The target is an AbiEi antitoxin C-terminal domain-containing protein from Micrococcaceae.

Target sequence: MTTSHNDAPFSITNEYHLYVPNNPYNASELSAMAYHGMLRPQFGPFYVDIDLPDTASQRAKSVRMIGERLISGSWTATLLTAAWIHLGGQAPEFFEAATACTTRQRKRSRIMSSAIRQSDYLERSDISDEDLQIIGGVVVTAPELTIMDLLRIGGTQRHQDRAYELLDRVNIDSLRQRFDAHSALPDIGTAQQLFESLVRQYQSIHRMVV

Starting minibinder sequence: SLEDQYRFLDEVNDADDDEVEPLVRAFAERNGIDPDEFMAAVEEMPGPLGVLNALGVHFPGVWDFVPPDLD

The two are predicted to dock like this:
């Protein structure tokens, strides 16, 4: 048989274990399979088997498929996209990344929302190597930076909710010191007020452990 | 073409809500796709990523790329 695995063209969607429309199931068939508990949604139009381990690496692969299609240059997953890679749950409706491209109407973008230029991460002296992680082939902001960006730049309740959820992934005292040290960043004062509000809520729910 | 797809995505990305459907329909028409079928694919995915769904449905190579680290 000449149609064996060894003779087939490389397929990134097969390599990433992604179900995509019309390969061979259409979008309605995939949605029905998900409704019946066979698949679960990923970023964008993609699905995975319900039994596939739900890891940050697997989530990042679905984001990579979208980002490589939207952006011809380098990019870093940020904001809600970064939060989803770290946390999972319901995938965000927008693709959010730092790019070299300047977006004129970032808050009104339909598909891609980017409040951050990539140069802000690659050239800033206050960004360390540990602030940018490579997950599943995607450069992603680490949890501390993701929280700071969500609160400084995000602007919606959803951004604040995801920042709250990321508090489990950081040392809160360390992050507070980081807000203090970066007092010159745009909108940092408002972001720090939101951060402290979220920390009070977080500590109230956890009932003052010791 | 890929360049035309990038330009289309930029236009949709910057459009007001009432401008999106005309842009999507015009894109479909200039690519020989029934605008009603293309719009149906856009609407199959909730939220703003529906345009990427429609591109995947009507342009079978949209997801074909070889990342450097997997070659």

All structures and effects described here come from comparing computed models of the complex, and none has been measured.

## Variant 1: Leu49

Binder leucine 49 to lysine is predicted to be unfavorable for binding. Leu49, in helix 4, rests against target Phe43, whereas the lysine variant cannot be placed reliably on the target. A charge is probably ill suited to this aromatic surface. The starting design remains the running best.

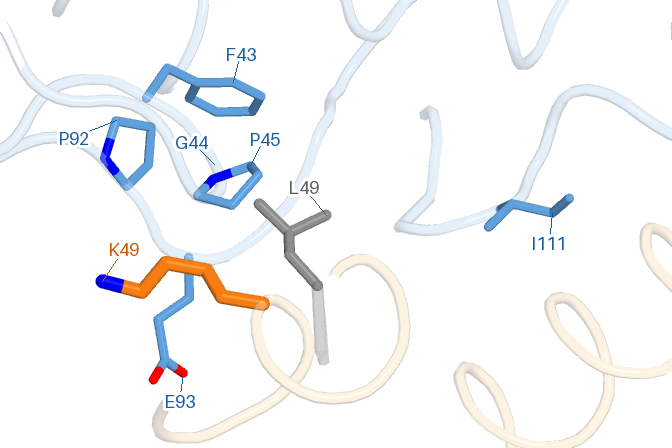
Leucine 49 to lysine near target Phe43, Gly44 and Pro45, with the old side chain gray, the new one orange and target residues blue. Throughout, dashed lines are the polar contacts of just the one model drawn; the text follows the consensus of the predictions, so the two can differ.

## Variant 2: Tyr6

The tyrosine 6 to asparagine variant is expected to gain a great deal of affinity. In helix 1, Tyr6 lies against target Arg69, Leu70 and Ser72, while Asn6 simply hydrogen-bonds to Arg69. The backbone of binder Val57 gains a hydrogen bond to target Asn22, and binder Val62 stops packing against target Arg69. Removing the bulky ring may let the binder settle more favorably. Asn6 is carried forward.

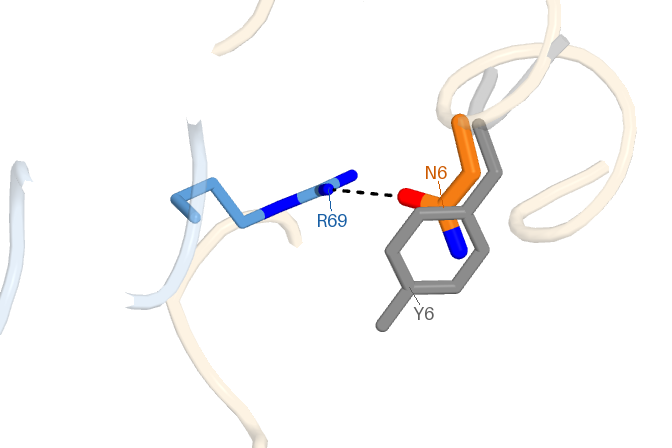
Tyrosine 6 to asparagine beside target Arg69, with the old binder superposed on the new pose.

## Variant 3: Val62

The computed effect of valine 62 to phenylalanine on binding is neutral. This loop residue keeps its backbone hydrogen bond to target Arg69 and adds packing against it, but binder Leu49 loses contact with target Gly44. The two changes may offset each other, and the mutation is not kept.

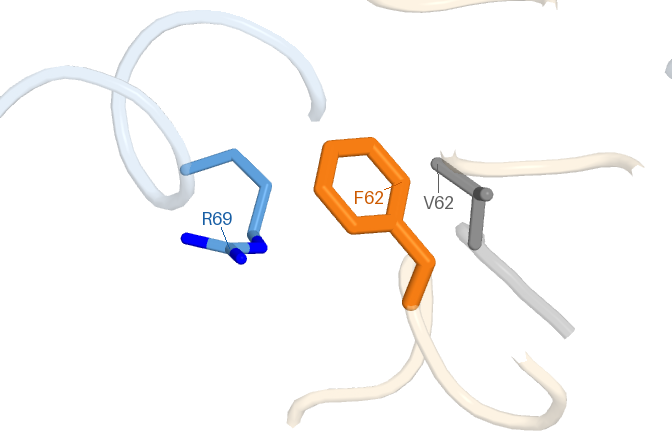
Valine 62 to phenylalanine beside target Arg69.

## Variant 4: Trp63

For tryptophan 63 to methionine, predicted binding deteriorates sharply relative to the running best. The loop tryptophan contacts target Val20, Phe46, Met65, Ile66 and Arg69, and with methionine no dependable binding mode emerges. A slender, flexible side chain probably cannot fill this largely hydrophobic site as the broad indole does. Trp63 stays.

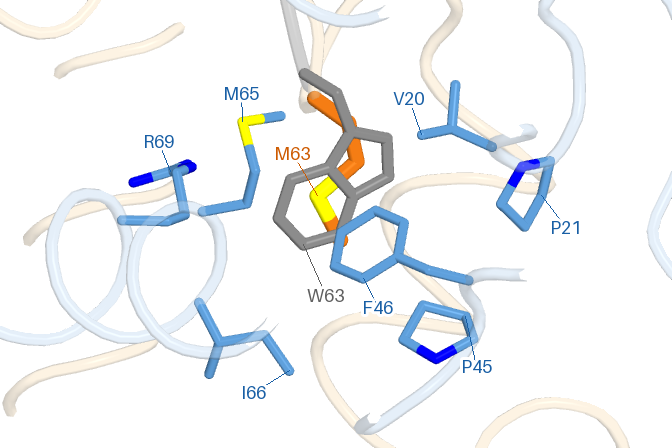
Tryptophan 63 to methionine among target Val20, Phe46, Met65, Ile66 and Arg69.

## Variant 5: Leu52 and Leu70

Binder leucine 52 to isoleucine, together with leucine 70 to isoleucine, is modelled as unfavorable. In helix 4, residue 52 loses target Ile66 and Arg69, retaining only target Leu70. Binder loop residue 70 trades glancing contact with target Tyr16 and Arg64 for packing against Ile134, Gly137 and Val138, and binder Asn13 gains a hydrogen bond to target Ser109. The loss at position 52 may outweigh these gains, but neither mutation is tested alone. Both are dropped.

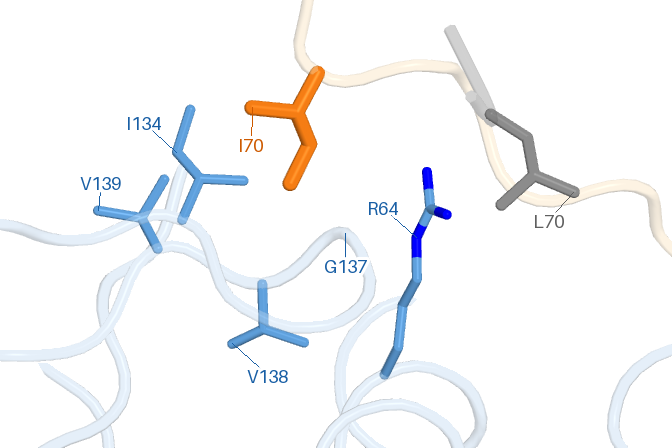
Leucine 70 to isoleucine near target Arg64, Ile134, Gly137 and Val138, with the old binder superposed on the new pose.

## Variant 6: Val12

The valine 12 to phenylalanine variant is expected to keep the affinity of the running best. Val12, in helix 1, has no consistent partner, while Phe12 reaches target Arg110. Contact with this flexible side chain apparently adds little, and valine is retained.

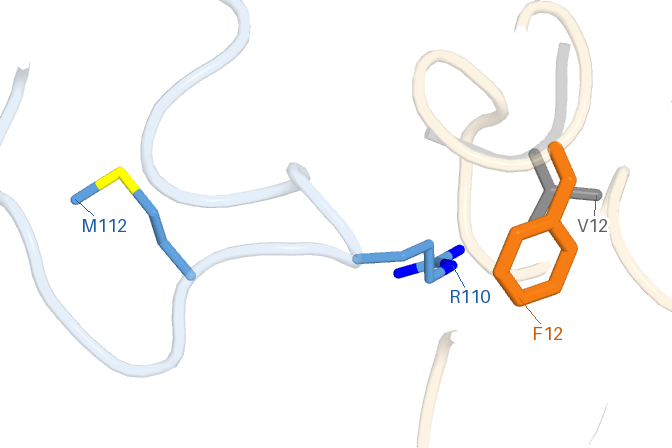
Valine 12 to phenylalanine near target Arg110 and Met112.

## Variant 7: Val62

The predicted effect of valine 62 to aspartate on binding is strongly detrimental. Val62 hydrogen-bonds through its backbone to target Arg69, whereas the aspartate variant has no well-defined position on the target. Although a nearby arginine might seem to invite an acid, the cost of stripping water from the carboxylate may exceed any attraction. The mutation is discarded.

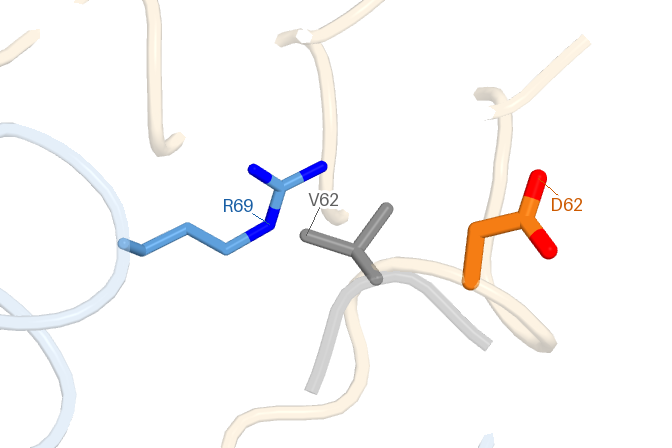
Valine 62 to aspartate beside target Arg69, with the variant superposed on the earlier design's pose.

## Variant 8: Phe65

For phenylalanine 65 to aspartate, modelled binding deteriorates. The loop phenylalanine lies against target Ile12, Met65, Glu68 and Arg69, while aspartate finds no lasting partner. The binder shifts: its Pro67 leaves target Ile12 and Arg64, and both its Pro67 backbone and Asp69 engage target Tyr16. Repulsion from target Glu68 may contribute. Phe65 stays.

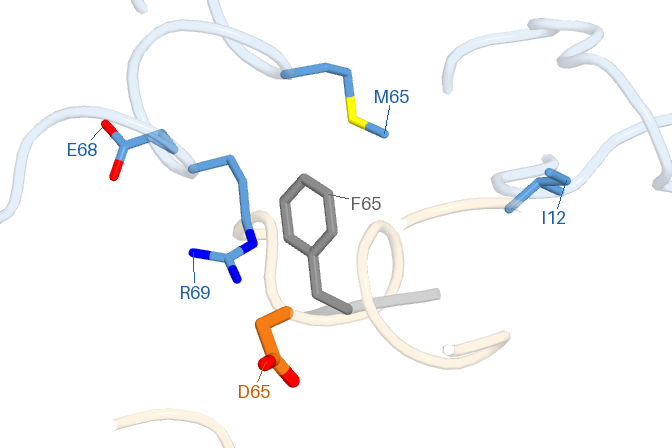
Phenylalanine 65 to aspartate among target Ile12, Met65, Glu68 and Arg69.

## Variant 9: Val62 and Val66

Valine 62 to phenylalanine, combined with valine 66 to lysine, is predicted to be favorable. Phe62 packs against target Arg69 in place of the backbone hydrogen bond, and binder Leu49 loses target Gly44. In the same loop, Val66 only grazes target Phe10, and Lys66 makes no stable contact. Because Phe62 alone is neutral, the gain appears to need Lys66, by itself or in combination, although the contacts do not explain why. Both mutations are carried forward.

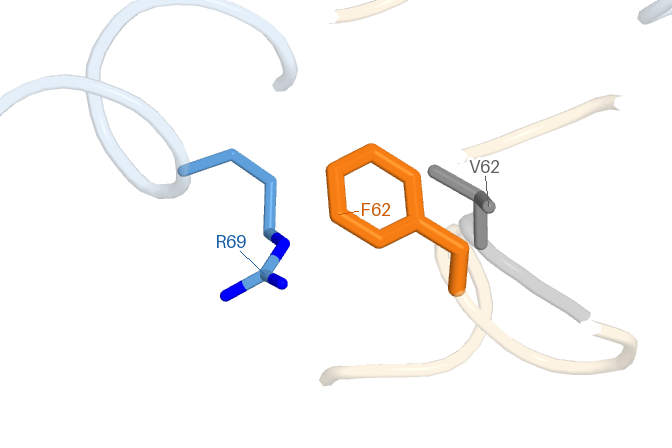
Valine 62 to phenylalanine beside target Arg69.

## Variant 10: Trp63

The tryptophan 63 to phenylalanine variant is expected to lose affinity. The smaller ring keeps target Val20 and Phe46 and adds Pro45, but no longer reaches Met65, Ile66 or Arg69. A new hydrogen bond from binder Asp64 to target Asn23 does not compensate, suggesting that the indole matters because it spans both sides of the site. Trp63 is retained.

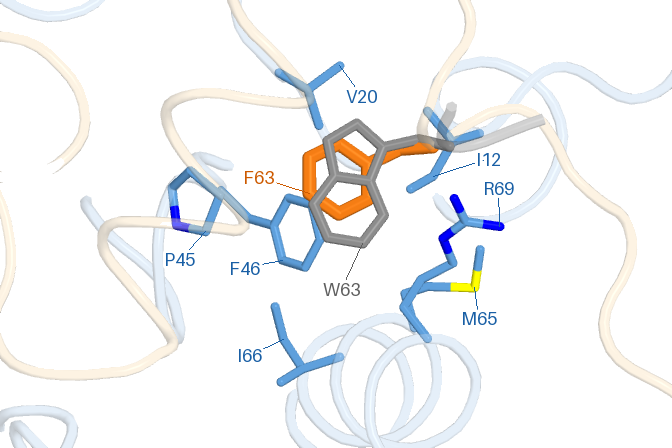
Tryptophan 63 to phenylalanine among target Val20, Pro45, Phe46, Met65, Ile66 and Arg69.

## Variant 11: Phe62

The computed effect of phenylalanine 62 to tyrosine on binding is favorable. Tyr62 keeps the packing against target Arg69 and restores the backbone hydrogen bond to it. Binder Val51, Val57 and Trp63 gain contact with target Ile111, Pro21 and Pro45, respectively. The hydroxyl has no evident target partner, so it may help indirectly by adjusting the loop. This variant becomes the running best.

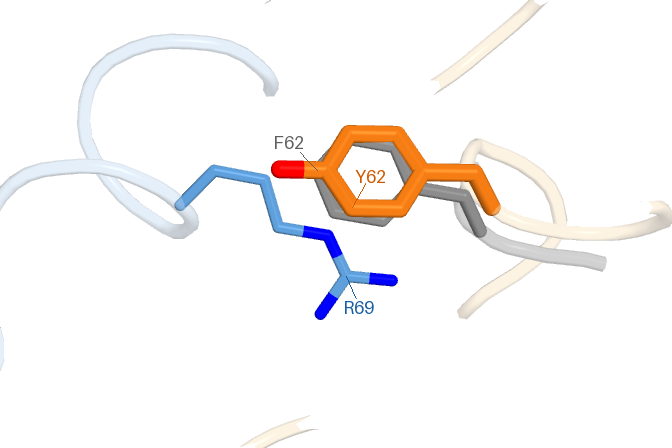
Phenylalanine 62 to tyrosine beside target Arg69.

## Variant 12: Leu2

For leucine 2 to phenylalanine, predicted binding persists essentially unchanged. Leu2, at the start of helix 1, only brushes target Arg69, and phenylalanine makes fuller contact. That arginine is already engaged by several binder residues and may have little more to offer. Leu2 stays.

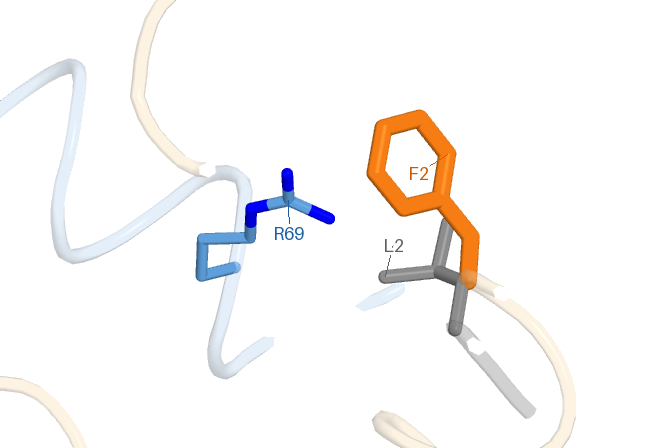
Leucine 2 to phenylalanine beside target Arg69.

## Variant 13: Phe65

Phenylalanine 65 to alanine has no appreciable modelled effect on binding. Ring contacts with target Met65, Glu68 and Arg69 give way to a backbone hydrogen bond to Arg69. The binder shifts, and among other exchanges its Pro48 moves from target Phe94 and Arg110 to Leu70. The ring thus seems dispensable here, suggesting that aspartate's penalty reflects charge more than lost bulk. The mutation is not adopted.

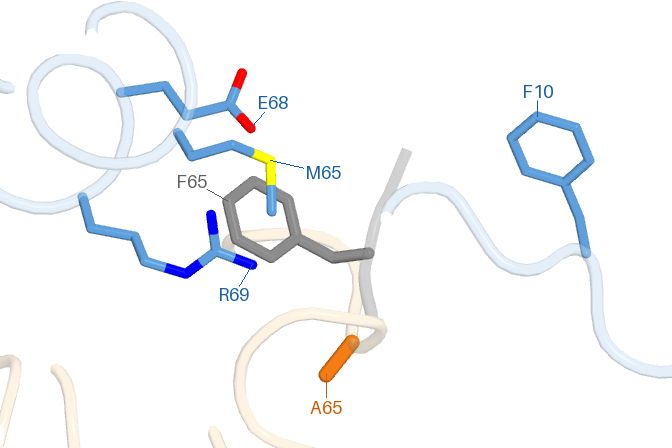
Phenylalanine 65 to alanine near target Phe10, Met65, Glu68 and Arg69.

## Variant 14: Asn53

The asparagine 53 to isoleucine variant is expected to lose affinity. Either side chain in helix 4 touches target Pro45, but with isoleucine, binder Met45 loses target Gly44 and Pro45, and binder Val51 loses target Ile111. The β-branched side chain may disturb neighboring packing without adding a partner. The running best is unchanged.

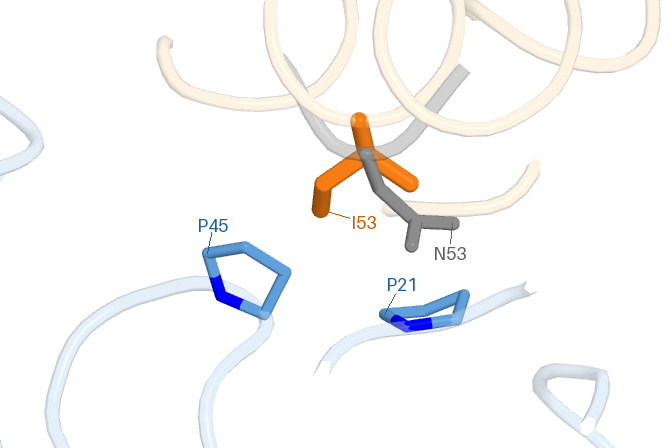
Asparagine 53 to isoleucine near target Pro21 and Pro45.

## Variant 15: Asn53

The predicted effect of asparagine 53 to tyrosine on binding is favorable. Tyr53 keeps target Pro45 and also reaches Pro21, plausibly helping because aromatic faces stack well on proline rings. Binder Asn13, Pro46 and Pro48 gain target Met112, Phe94 and Leu70, respectively. Losses include the salt bridge from binder Asp17 to target Arg110. Tyr53 is carried forward.

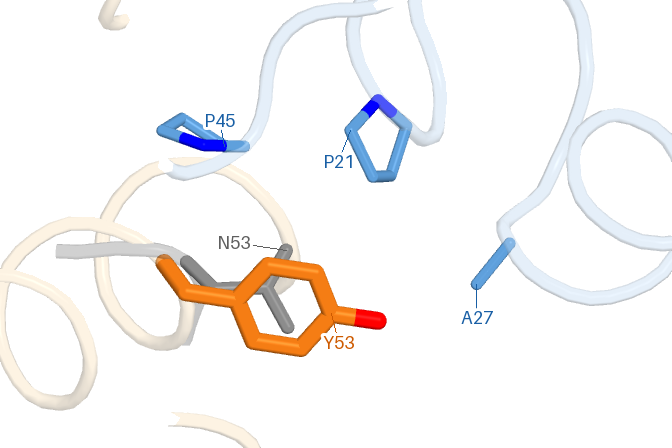
Asparagine 53 to tyrosine near target Pro21, Ala27 and Pro45.

## Variant 16: Tyr62

For tyrosine 62 to glutamine, computed binding deteriorates greatly. Glutamine hydrogen-bonds to target Arg69 but does not pack against it, and binder Trp63 and Asp64 both lose target Ile12. New hydrogen bonds from binder Gln5 and Gly56 to target Arg69 and Asn22, respectively, do not make up the difference. A flexible polar side chain may support the loop poorly. Tyr62 stays.

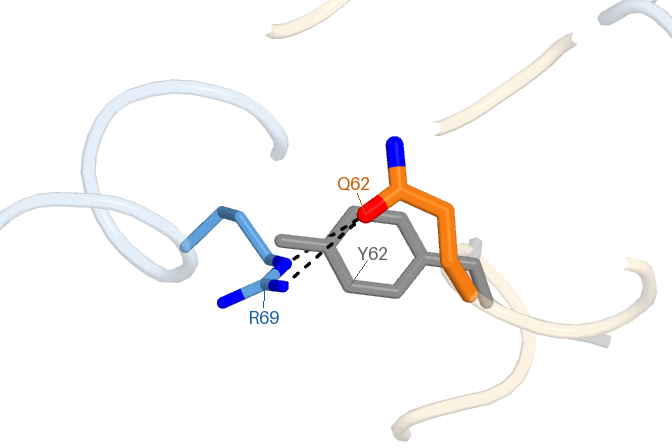
Tyrosine 62 to glutamine beside target Arg69.

## Variant 17: Tyr62 and Phe65

Tyrosine 62 to aspartate, together with phenylalanine 65 to histidine, is predicted to be highly unfavorable. Neither new residue holds a contact: both lose target Arg69, and position 65 also loses Met65 and Glu68. The binder shifts, its Pro46 leaving target Glu93 and Phe94 while its Asp17 regains target Arg110. Variant 7 makes aspartate a likely contributor, but the two effects are not separated. Neither mutation is kept.

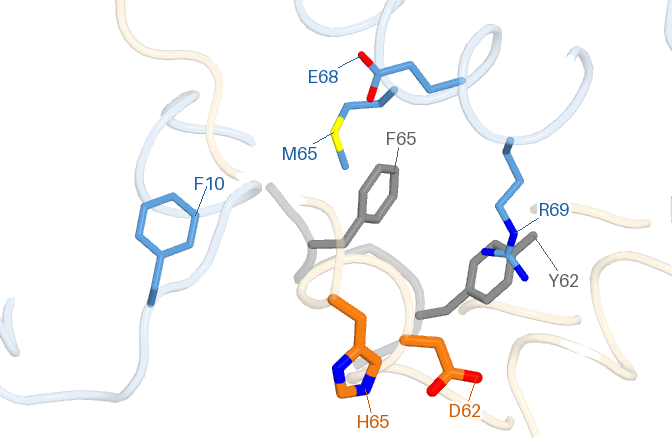
Tyrosine 62 to aspartate and phenylalanine 65 to histidine near target Phe10, Met65, Glu68 and Arg69.

## Overall best design

Variant 15 ranks highest, carrying Asn6, Tyr53, Tyr62 and Lys66. Its interface is modelled with confidence, and its predicted binding is far better than that of the starting design.

Final sequence: SLEDQNRFLDEVNDADDDEVEPLVRAFAERNGIDPDEFMAAVEEMPGPLGVLYALGVHFPGYWDFKPPDLD

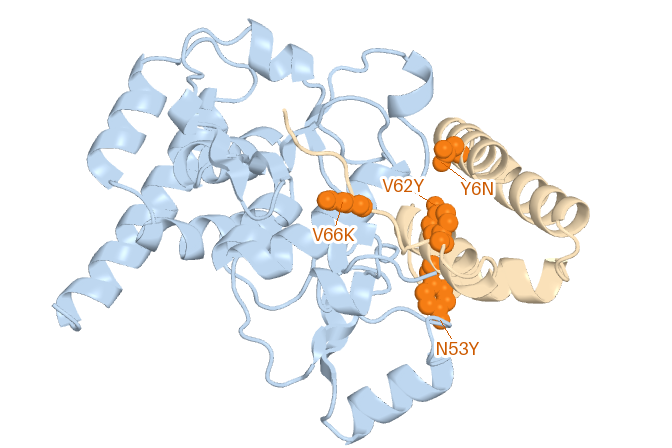
The whole final complex, with the target pale blue, the binder pale orange and side chains that differ from the start as orange spheres.

The predictions favor an interface built around binder Trp63, which spans the target's hydrophobic site from Val20 and Phe46 to Met65 and Ile66. Helix 4 supplies Leu49 against target Phe43, Leu52 against target Ile66 and Leu70, and a tyrosine at position 53 against target Pro21 and Pro45. Beside target Arg69, the models prefer a small hydrogen-bonding asparagine at binder position 6 and tyrosine at 62. Lysine at 66 is favored alongside an aromatic residue at 62, for reasons that remain unclear.

The predictions disfavor a smaller side chain at binder position 63, lysine at 49, isoleucine at 53, aspartate or glutamine at 62, and aspartate at 65, where alanine is tolerated. Extra rings at positions 2 and 12 add contact without improving predicted binding.